# Nanobody design against YtxJ

The target is the bacillithiol system redox-active protein YtxJ from Bacillales.

Target sequence: MVMSKIETEEQFNELLKEDTFLLFKHSVTCPVSAEAFEQYERYILENEQLKTAYLAVQEARPLSNYVAETFDVKHQSPQAILFKSGKPAWNESHWRITYDSLSKAITE

Starting nanobody (VHH), numbered sequentially along the chain: QVQLQESGGGLVQAGGSLRLSCAASGTDISDDDAGWYRQAPGKERELVAGITDDGSTHYADSVKSRFTISRDNAKNTVYLQMNSLKPEDTAVYYCAAFPSDDYDDDYWGQGTQVTVSS

Co-folded model of the target and the binder:
């Protein structure tokens, strides 16, 4: 399975070693996040080679904060962050996370 | 204590207009994305319109060109102008704000009823 749920800095930093890595910050109680998560799930099922993981903000707040602070990416939930060569290259949040926006960011 | 308070709902005839207001207290939402959602009886809550912290806007296809979202950061308030209302727009409308602080959950108002009669 190409998607995994992560909770720790160690798990995140291991994935960050990949050339391309997509992180999804999910709010499990938020309808906006549920809609975006469906878009994310659809994309990764059709693009199984993509290294990706999600965190549940309510369950992994220290990890969520670590990502925002370490990479200077304003926290949002839901939020998708694309890392290339260990650095943030693209991010979007809320209703802007769609199959199309993910595809564009990853392929361009 | 953070609160979002919607106002401006009510009963209106089809073709009419309403302006919803969402005033925030207890926090400054000017740096947050914000939006209006609605929920009709027996249906899931759906996005109506969104506005980013820098003012970019997004609309559901069903309301595009008829509704306009805006914000007045000096008043800590988000608005939804609803024109050419249809009975299908009948729902409880909720304001939401999405803080960037990882310790804060999203903020939601209690909702305001909009009823459009034919």
């Amino acid at each position: 399975m190409v998607m995994s749920k992560i909770e720790t800095e160690e798990q995140f930093n291991e994935l960050l070693k990949e050339d391309t890595f997509l992180l999804f910050k999910h709010s499990v109680t938020c309808p906006v996040s549920a809609e975006a998560f469906e878009q994310y799930e659809r994309y990764i099922l059709e693009n199984e080679q993509l290294k990706t993981a999600y965190l549940a903000v309510q369950e992994a707040r220290p990890l969520s904060n670590y990502v925002a602070e370490t990479f200077d990416v304003k926290h949002q939930s839901p939020q998708a962050i694309l890392f290339k060569s260990g650095k943030p290259a693209w991010n979007e949040s809320h209703w802007r996370i769609t199959y199309d926006s993910l595809s564009k960011a990853i392929t361009e | 204590q953070v609160q979002l308070q919607e106002s401006g709902g009510g009963l209106v005839q089809a073709g009419g207009s309403l302006r919803l207001s969402c005033a925030a207290s207890g926090t400054d939402i000017s740096d947050d994305d914000a939006g209006w959602y609605r929920q009709a009886p027996g249906k899931e809550r759906e996005l109506v319109a969104g506005i980013t912290d820098d003012g970019s806007t997004h609309y559901a296809d069903s309301v595009k060109s008829r509704f306009t979202i805006s914000r007045d950061n000096a008043k800590n308030t988000v608005y939804l102008q609803m024109n050419s209302l249809k009975p299908e727009d009948t729902a409880v409308y909720y304001c939401a704000a999405f803080p960037s602080d990882d310790y804060d959950d999203d903020y939601w108002g209690q909702g305001t009823q909009v009823t459009v009669s034919s």

All structures and binding effects here are computed and await experimental confirmation.

## 1. D102S and Y103L

The first variant changes D to S at position 102 and Y to L at position 103, in the binder's CDR3. The starting design cannot be placed reliably on the target, so its contacts are unknown. Predicted binding is essentially unchanged. The placement stays uncertain, and the starting design remains the incumbent.

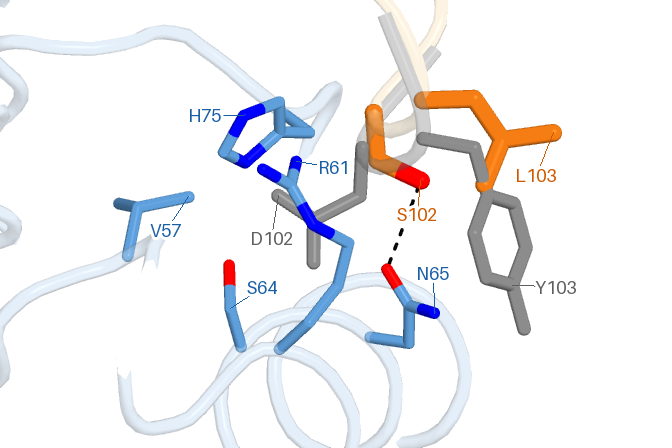
D102S and Y103L with target V57, R61, S64, N65 and H75, showing old side chains in gray, new ones in orange and target residues in blue. Here and below, any dashes link polar atoms that lie close in one sampled model; some don't hold up in repeat predictions, and the text doesn't count them.

## 2. Y103H

The mutation is Y to H at position 103, where the tyrosine has no known partner. The variant ranks about level with the incumbent and is not kept. The smaller, more polar ring leaves the binding mode unresolved.

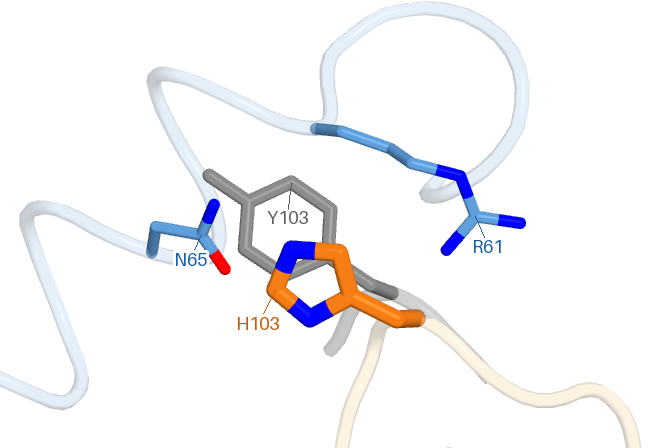
Y103H with target R61 and N65.

## 3. S100N and D102G

CDR3 takes S to N at position 100 and D to G at position 102, both without assignable contacts. The prediction hardly moves, and the incumbent stays. Adding an amide while trading an acid for a flexible glycine does not settle the nanobody onto a site.

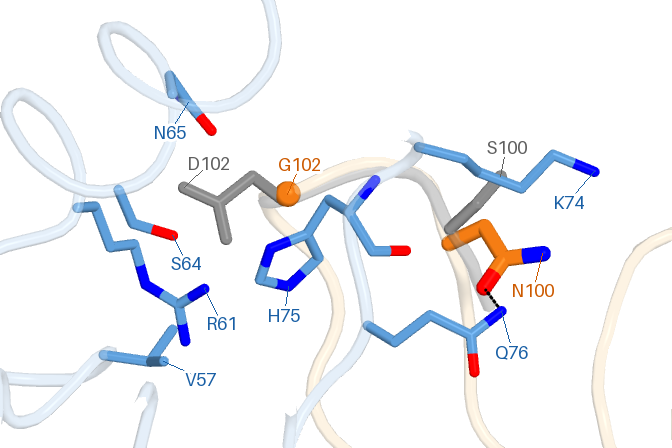
S100N and D102G with target residues including R61, K74, H75 and Q76.

## 4. G50D and D53G

G to D at position 50 and D to G at position 53 relocate a negative charge within CDR2, whose contacts are undefined. The variant ranks worse and is dropped. It also lacks a dependable placement, so contacts cannot explain the loss.

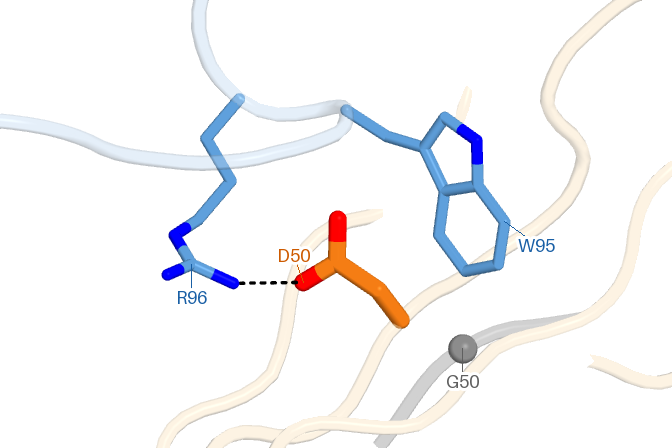
G50D with target W95 and R96.

## 5. D33L and D105Y

This variant carries D to L at position 33 in CDR1 and D to Y at position 105 in CDR3. Neither aspartate has an established partner. Predicted affinity stays about the same, and the mutations are set aside. Exchanging two acids for more hydrophobic side chains yields no well-defined complex.

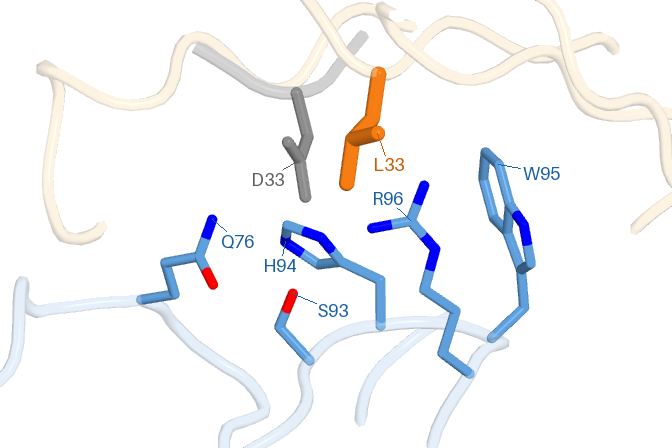
D33L with target Q76, S93, H94, W95 and R96.

## 6. G50L and F98Y

The mutations are G to L at position 50 in CDR2 and F to Y at position 98 in CDR3, again with no known contacts. The variant underperforms in silico, leaving the starting design in place. Its position on the target is uncertain. As in variant 4, a loss accompanies a side chain at position 50, so space there may be tight, though each case includes a second mutation.

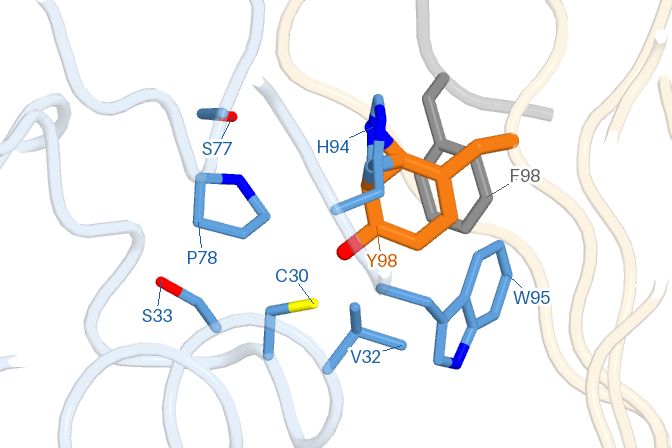
F98Y with target residues including C30, V32, H94 and W95.

## 7. S56R and Y103T

S to R at position 56 in CDR2 is paired with Y to T at position 103 in CDR3. What the old residues touch is unknown. The variant ranks better and becomes the incumbent.

Contacts can now be read from the model. Binder R56 forms a salt bridge with target E92, although it also lies near the like charge of target R96. Binder T103 only grazes target R61. The salt bridge plausibly helps orient the nanobody, but neither mutation is tested alone.

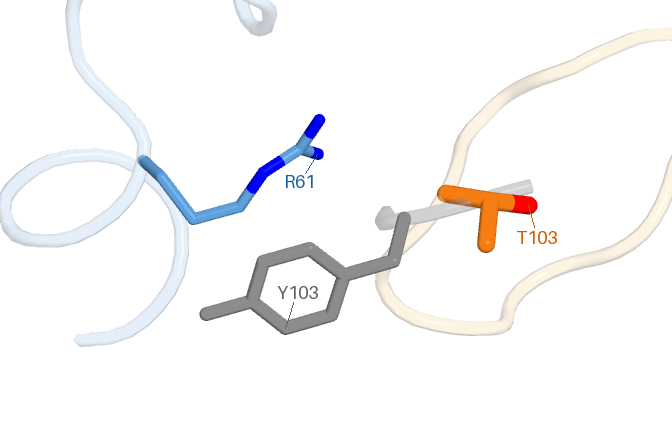
Y103T with target R61, the old binder superimposed on the new pose.

## 8. D104Y

The mutation is D to Y at position 104 in CDR3. The aspartate forms a salt bridge with target R61, hydrogen bonds to target H75 and S77, and rests against V57 and H75. Predicted binding is reduced, and the incumbent stands. The variant no longer has a reliable placement, probably because a bulky neutral ring cannot replace a compact carboxylate in this polar network.

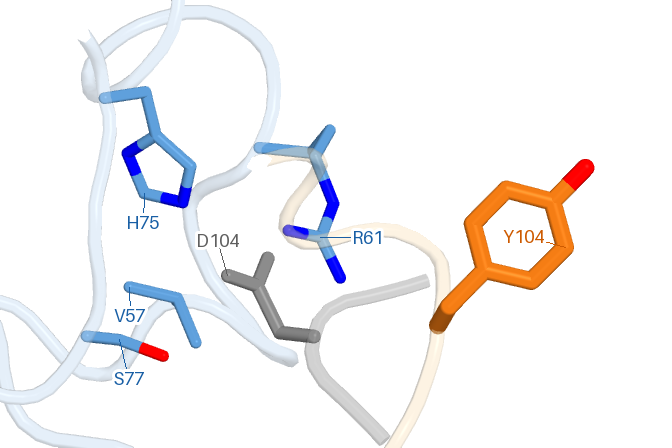
D104Y with target V57, R61, H75 and S77, the variant superimposed on the earlier pose.

## 9. T57I

In CDR2, T to I at position 57 replaces a residue with no persistent target contact. The variant comes out ahead in the prediction, and I57 joins R56 and T103 in the incumbent. The isoleucine has no consistent target partner either, so contacts do not explain the gain. An indirect effect on the loop is possible.

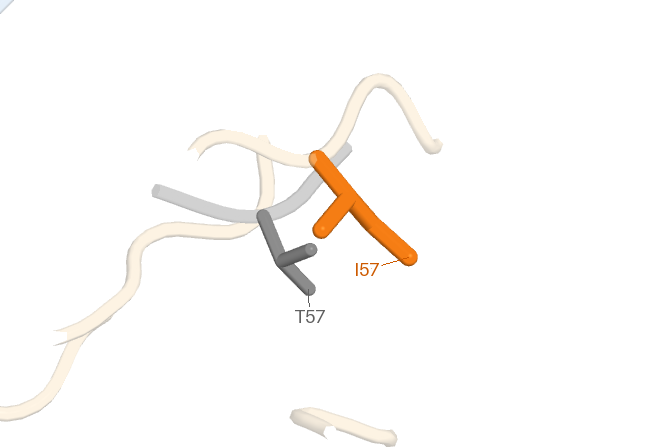
T57I, with no target residue near enough to draw.

## 10. D104S

This variant has D to S at position 104. In the incumbent, the aspartate engages target V57, R61, H75 and S77, and also has a backbone hydrogen bond to target S27. Predicted affinity decreases sharply, so D104 stays.

S104 holds no lasting contact. Elsewhere, binder S100 comes to lie against target K74, while binder T52 loses its packing against target R96. Serine probably lacks both the charge and the reach to sustain the network.

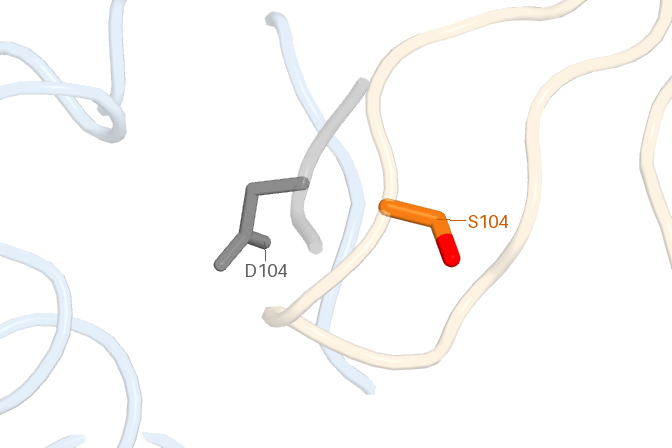
D104S, the old binder superimposed on the new pose, with no target residue near enough to draw.

## 11. D104E

D to E at position 104 keeps the charge that pairs with target R61 and lengthens the side chain by one methylene. The variant ranks worse and is discarded.

E104 makes no stable target contact. Binder Y37, S100 and D102 gain packing against target V32, K74 and H75, respectively, while binder D106 loses it against target C30. Charge alone appears insufficient, and the site likely depends on aspartate's geometry.

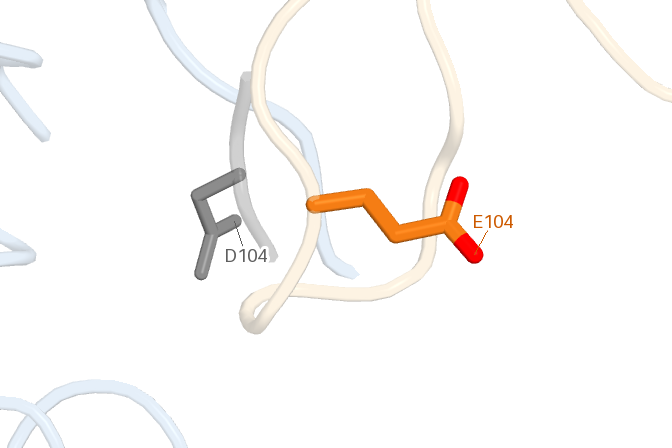
D104E, the old binder superimposed on the new pose, with no target residue within drawing range.

## 12. S100D and D104E

Here S to D at position 100 accompanies D to E at position 104. The serine hydrogen bonds to the backbone of target H75, and the aspartate holds its network around target R61. The variant falls far behind the incumbent in the prediction and is dropped.

The binding mode becomes uncertain. Because the loss exceeds that of D104E alone, D100 seems to add a penalty in this background, perhaps by removing serine's hydrogen bond donor or crowding more charge into an acidic loop.

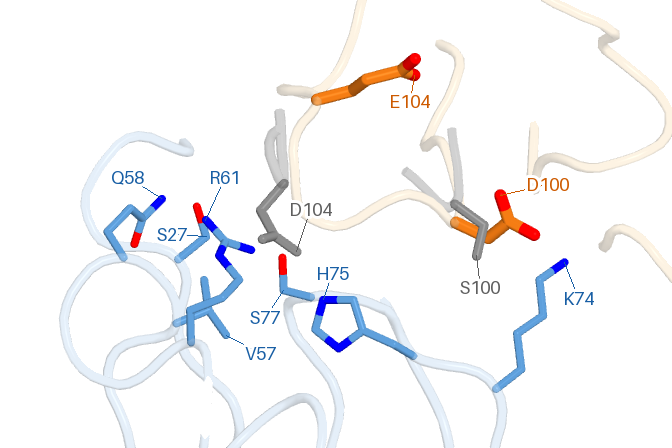
S100D and D104E with target residues including R61, K74, H75 and S77, the variant superimposed on the earlier pose.

## 13. G50A and D102Y

The mutations are G to A at position 50 and D to Y at position 102. The glycine brushes target W95, and the aspartate has a backbone hydrogen bond to target R61. Predicted binding is greatly reduced, and the incumbent holds.

No trustworthy complex emerges. Alanine may crowd target W95, or tyrosine may suit the positive surroundings of R61 less well than an acid does. The two effects cannot be separated.

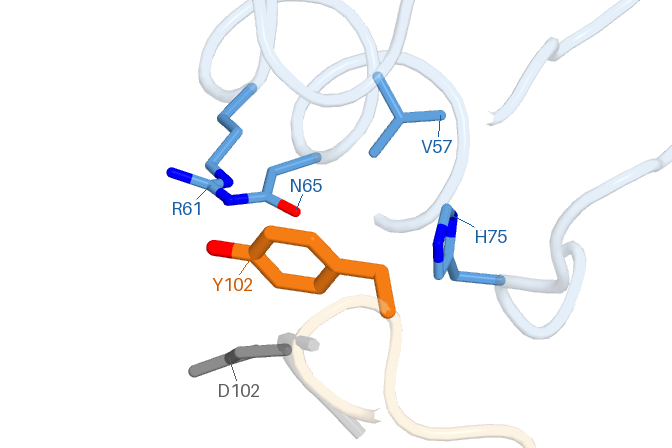
D102Y with target V57, R61, N65 and H75.

## 14. D33N and D104G

D to N at position 33 is combined with D to G at position 104. Binder D33 hydrogen bonds to target H94, lies against H94 and W95, and forms a salt bridge with R96. Binder D104 links target R61, H75 and S77. The variant ranks far worse and is not kept.

Its placement is unresolved. The pair removes an acid from each of two target patches, but the other results at position 104 suggest that losing D104 could be enough, so the cost of N33 is unknown.

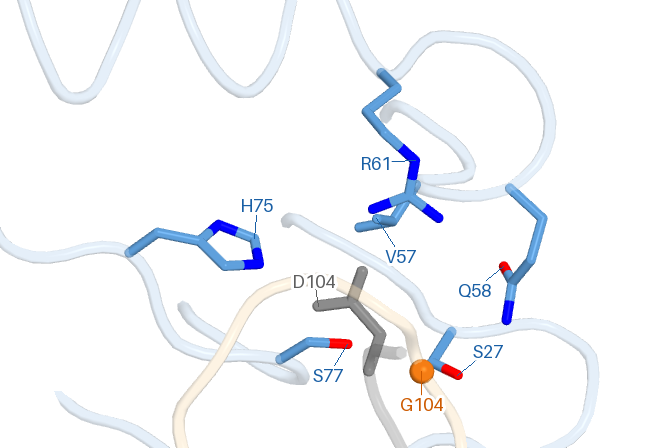
D104G with target S27, V57, Q58, R61, H75 and S77.

## 15. H58D and D106A

This variant brings H to D at position 58 in CDR2 and D to A at position 106 in CDR3. The histidine rests against target W95, and the aspartate against target C30. The variant outperforms the incumbent by a wide margin in silico and replaces it.

Binder D58 hydrogen bonds to target W95, forms a salt bridge with R96 and sits against both. A106 only skims target C30, while binder D105 now packs against C30 and binder S100 against target K74. An acid at 58 plausibly complements R96 and eases its repulsion of binder R56. Removing a charge from CDR3 may also help, so the gain belongs to the pair.

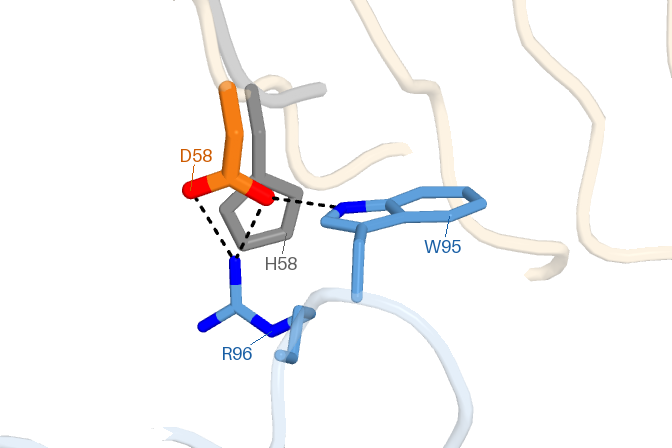
H58D with target W95 and R96.

## 16. T52G and D102F

The mutations are T to G at position 52 in CDR2 and D to F at position 102. The threonine lightly contacts target W95 and R96. The aspartate now meets target R61 through a salt bridge, packing and a backbone hydrogen bond. Predicted affinity decreases, and the incumbent is retained.

G52 keeps a marginal contact with R96, and F102 has no consistent partner. Binder D31 loses its backbone hydrogen bond to target K74, and binder S100 loses its contacts with target K74 and H75. Losing the charge pair with R61 may loosen CDR3, although added flexibility at 52 could contribute.

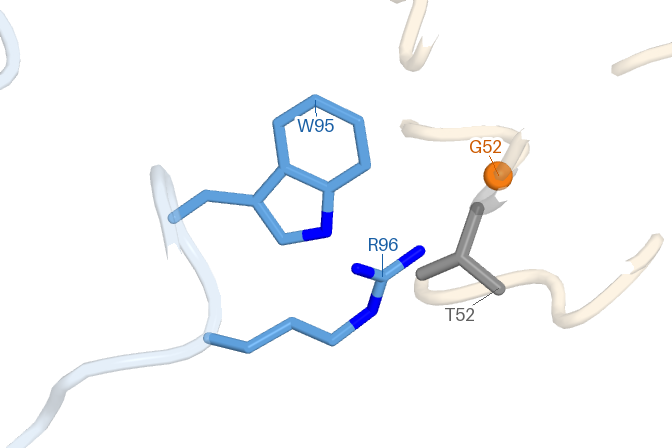
T52G with target W95 and R96.

## The best design and what the predictions favor

Variant 15 is the best overall, carrying S56R, T57I, H58D, Y103T and D106A. It ranks far better than the starting design and has a confidently predicted interface.

Final sequence: QVQLQESGGGLVQAGGSLRLSCAASGTDISDDDAGWYRQAPGKERELVAGITDDGRIDYADSVKSRFTISRDNAKNTVYLQMNSLKPEDTAVYYCAAFPSDDTDDAYWGQGTQVTVSS

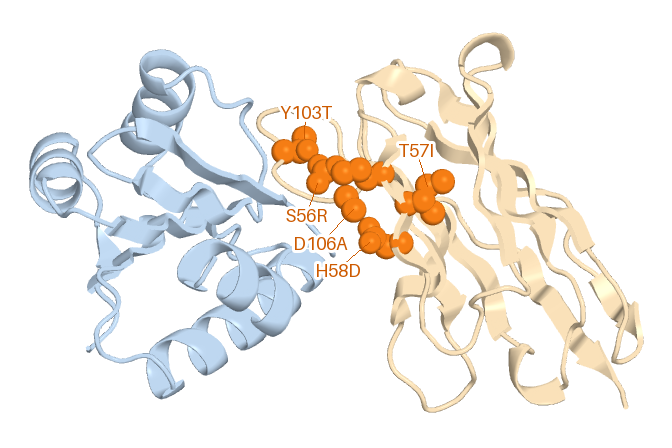
The final complex, with the target in pale blue, the binder in pale orange and side chains that differ from the start as orange spheres.

The predictions favor short acids in CDR3 facing target R61. The clearest case is binder D104, which also hydrogen bonds to target H75 and S77, and for which tyrosine, serine and even glutamate all rank worse. Binder D102 adds a salt bridge to R61, and the small, neutral S100 meets target K74 and H75, though neither is mutated alone.

Around target E92 to R96, the predictions favor complementary charges with hydrophobic support. Binder R56 pairs with target E92, D58 with W95 and R96, and D33 contacts H94 and W95. Binder F98 and framework L47 lie against target W95, with F98 also reaching V32 and H94. Binder D31 and D53 engage target K74, and D105 rests against target C30. These roles come from the modelled complex and are not individually tested. Isoleucine at binder position 57 is favored without a steady contact.

The predictions argue against replacing D104 and, more tentatively, against an acid at 100, an aromatic ring at 102, or anything larger than glycine at 50.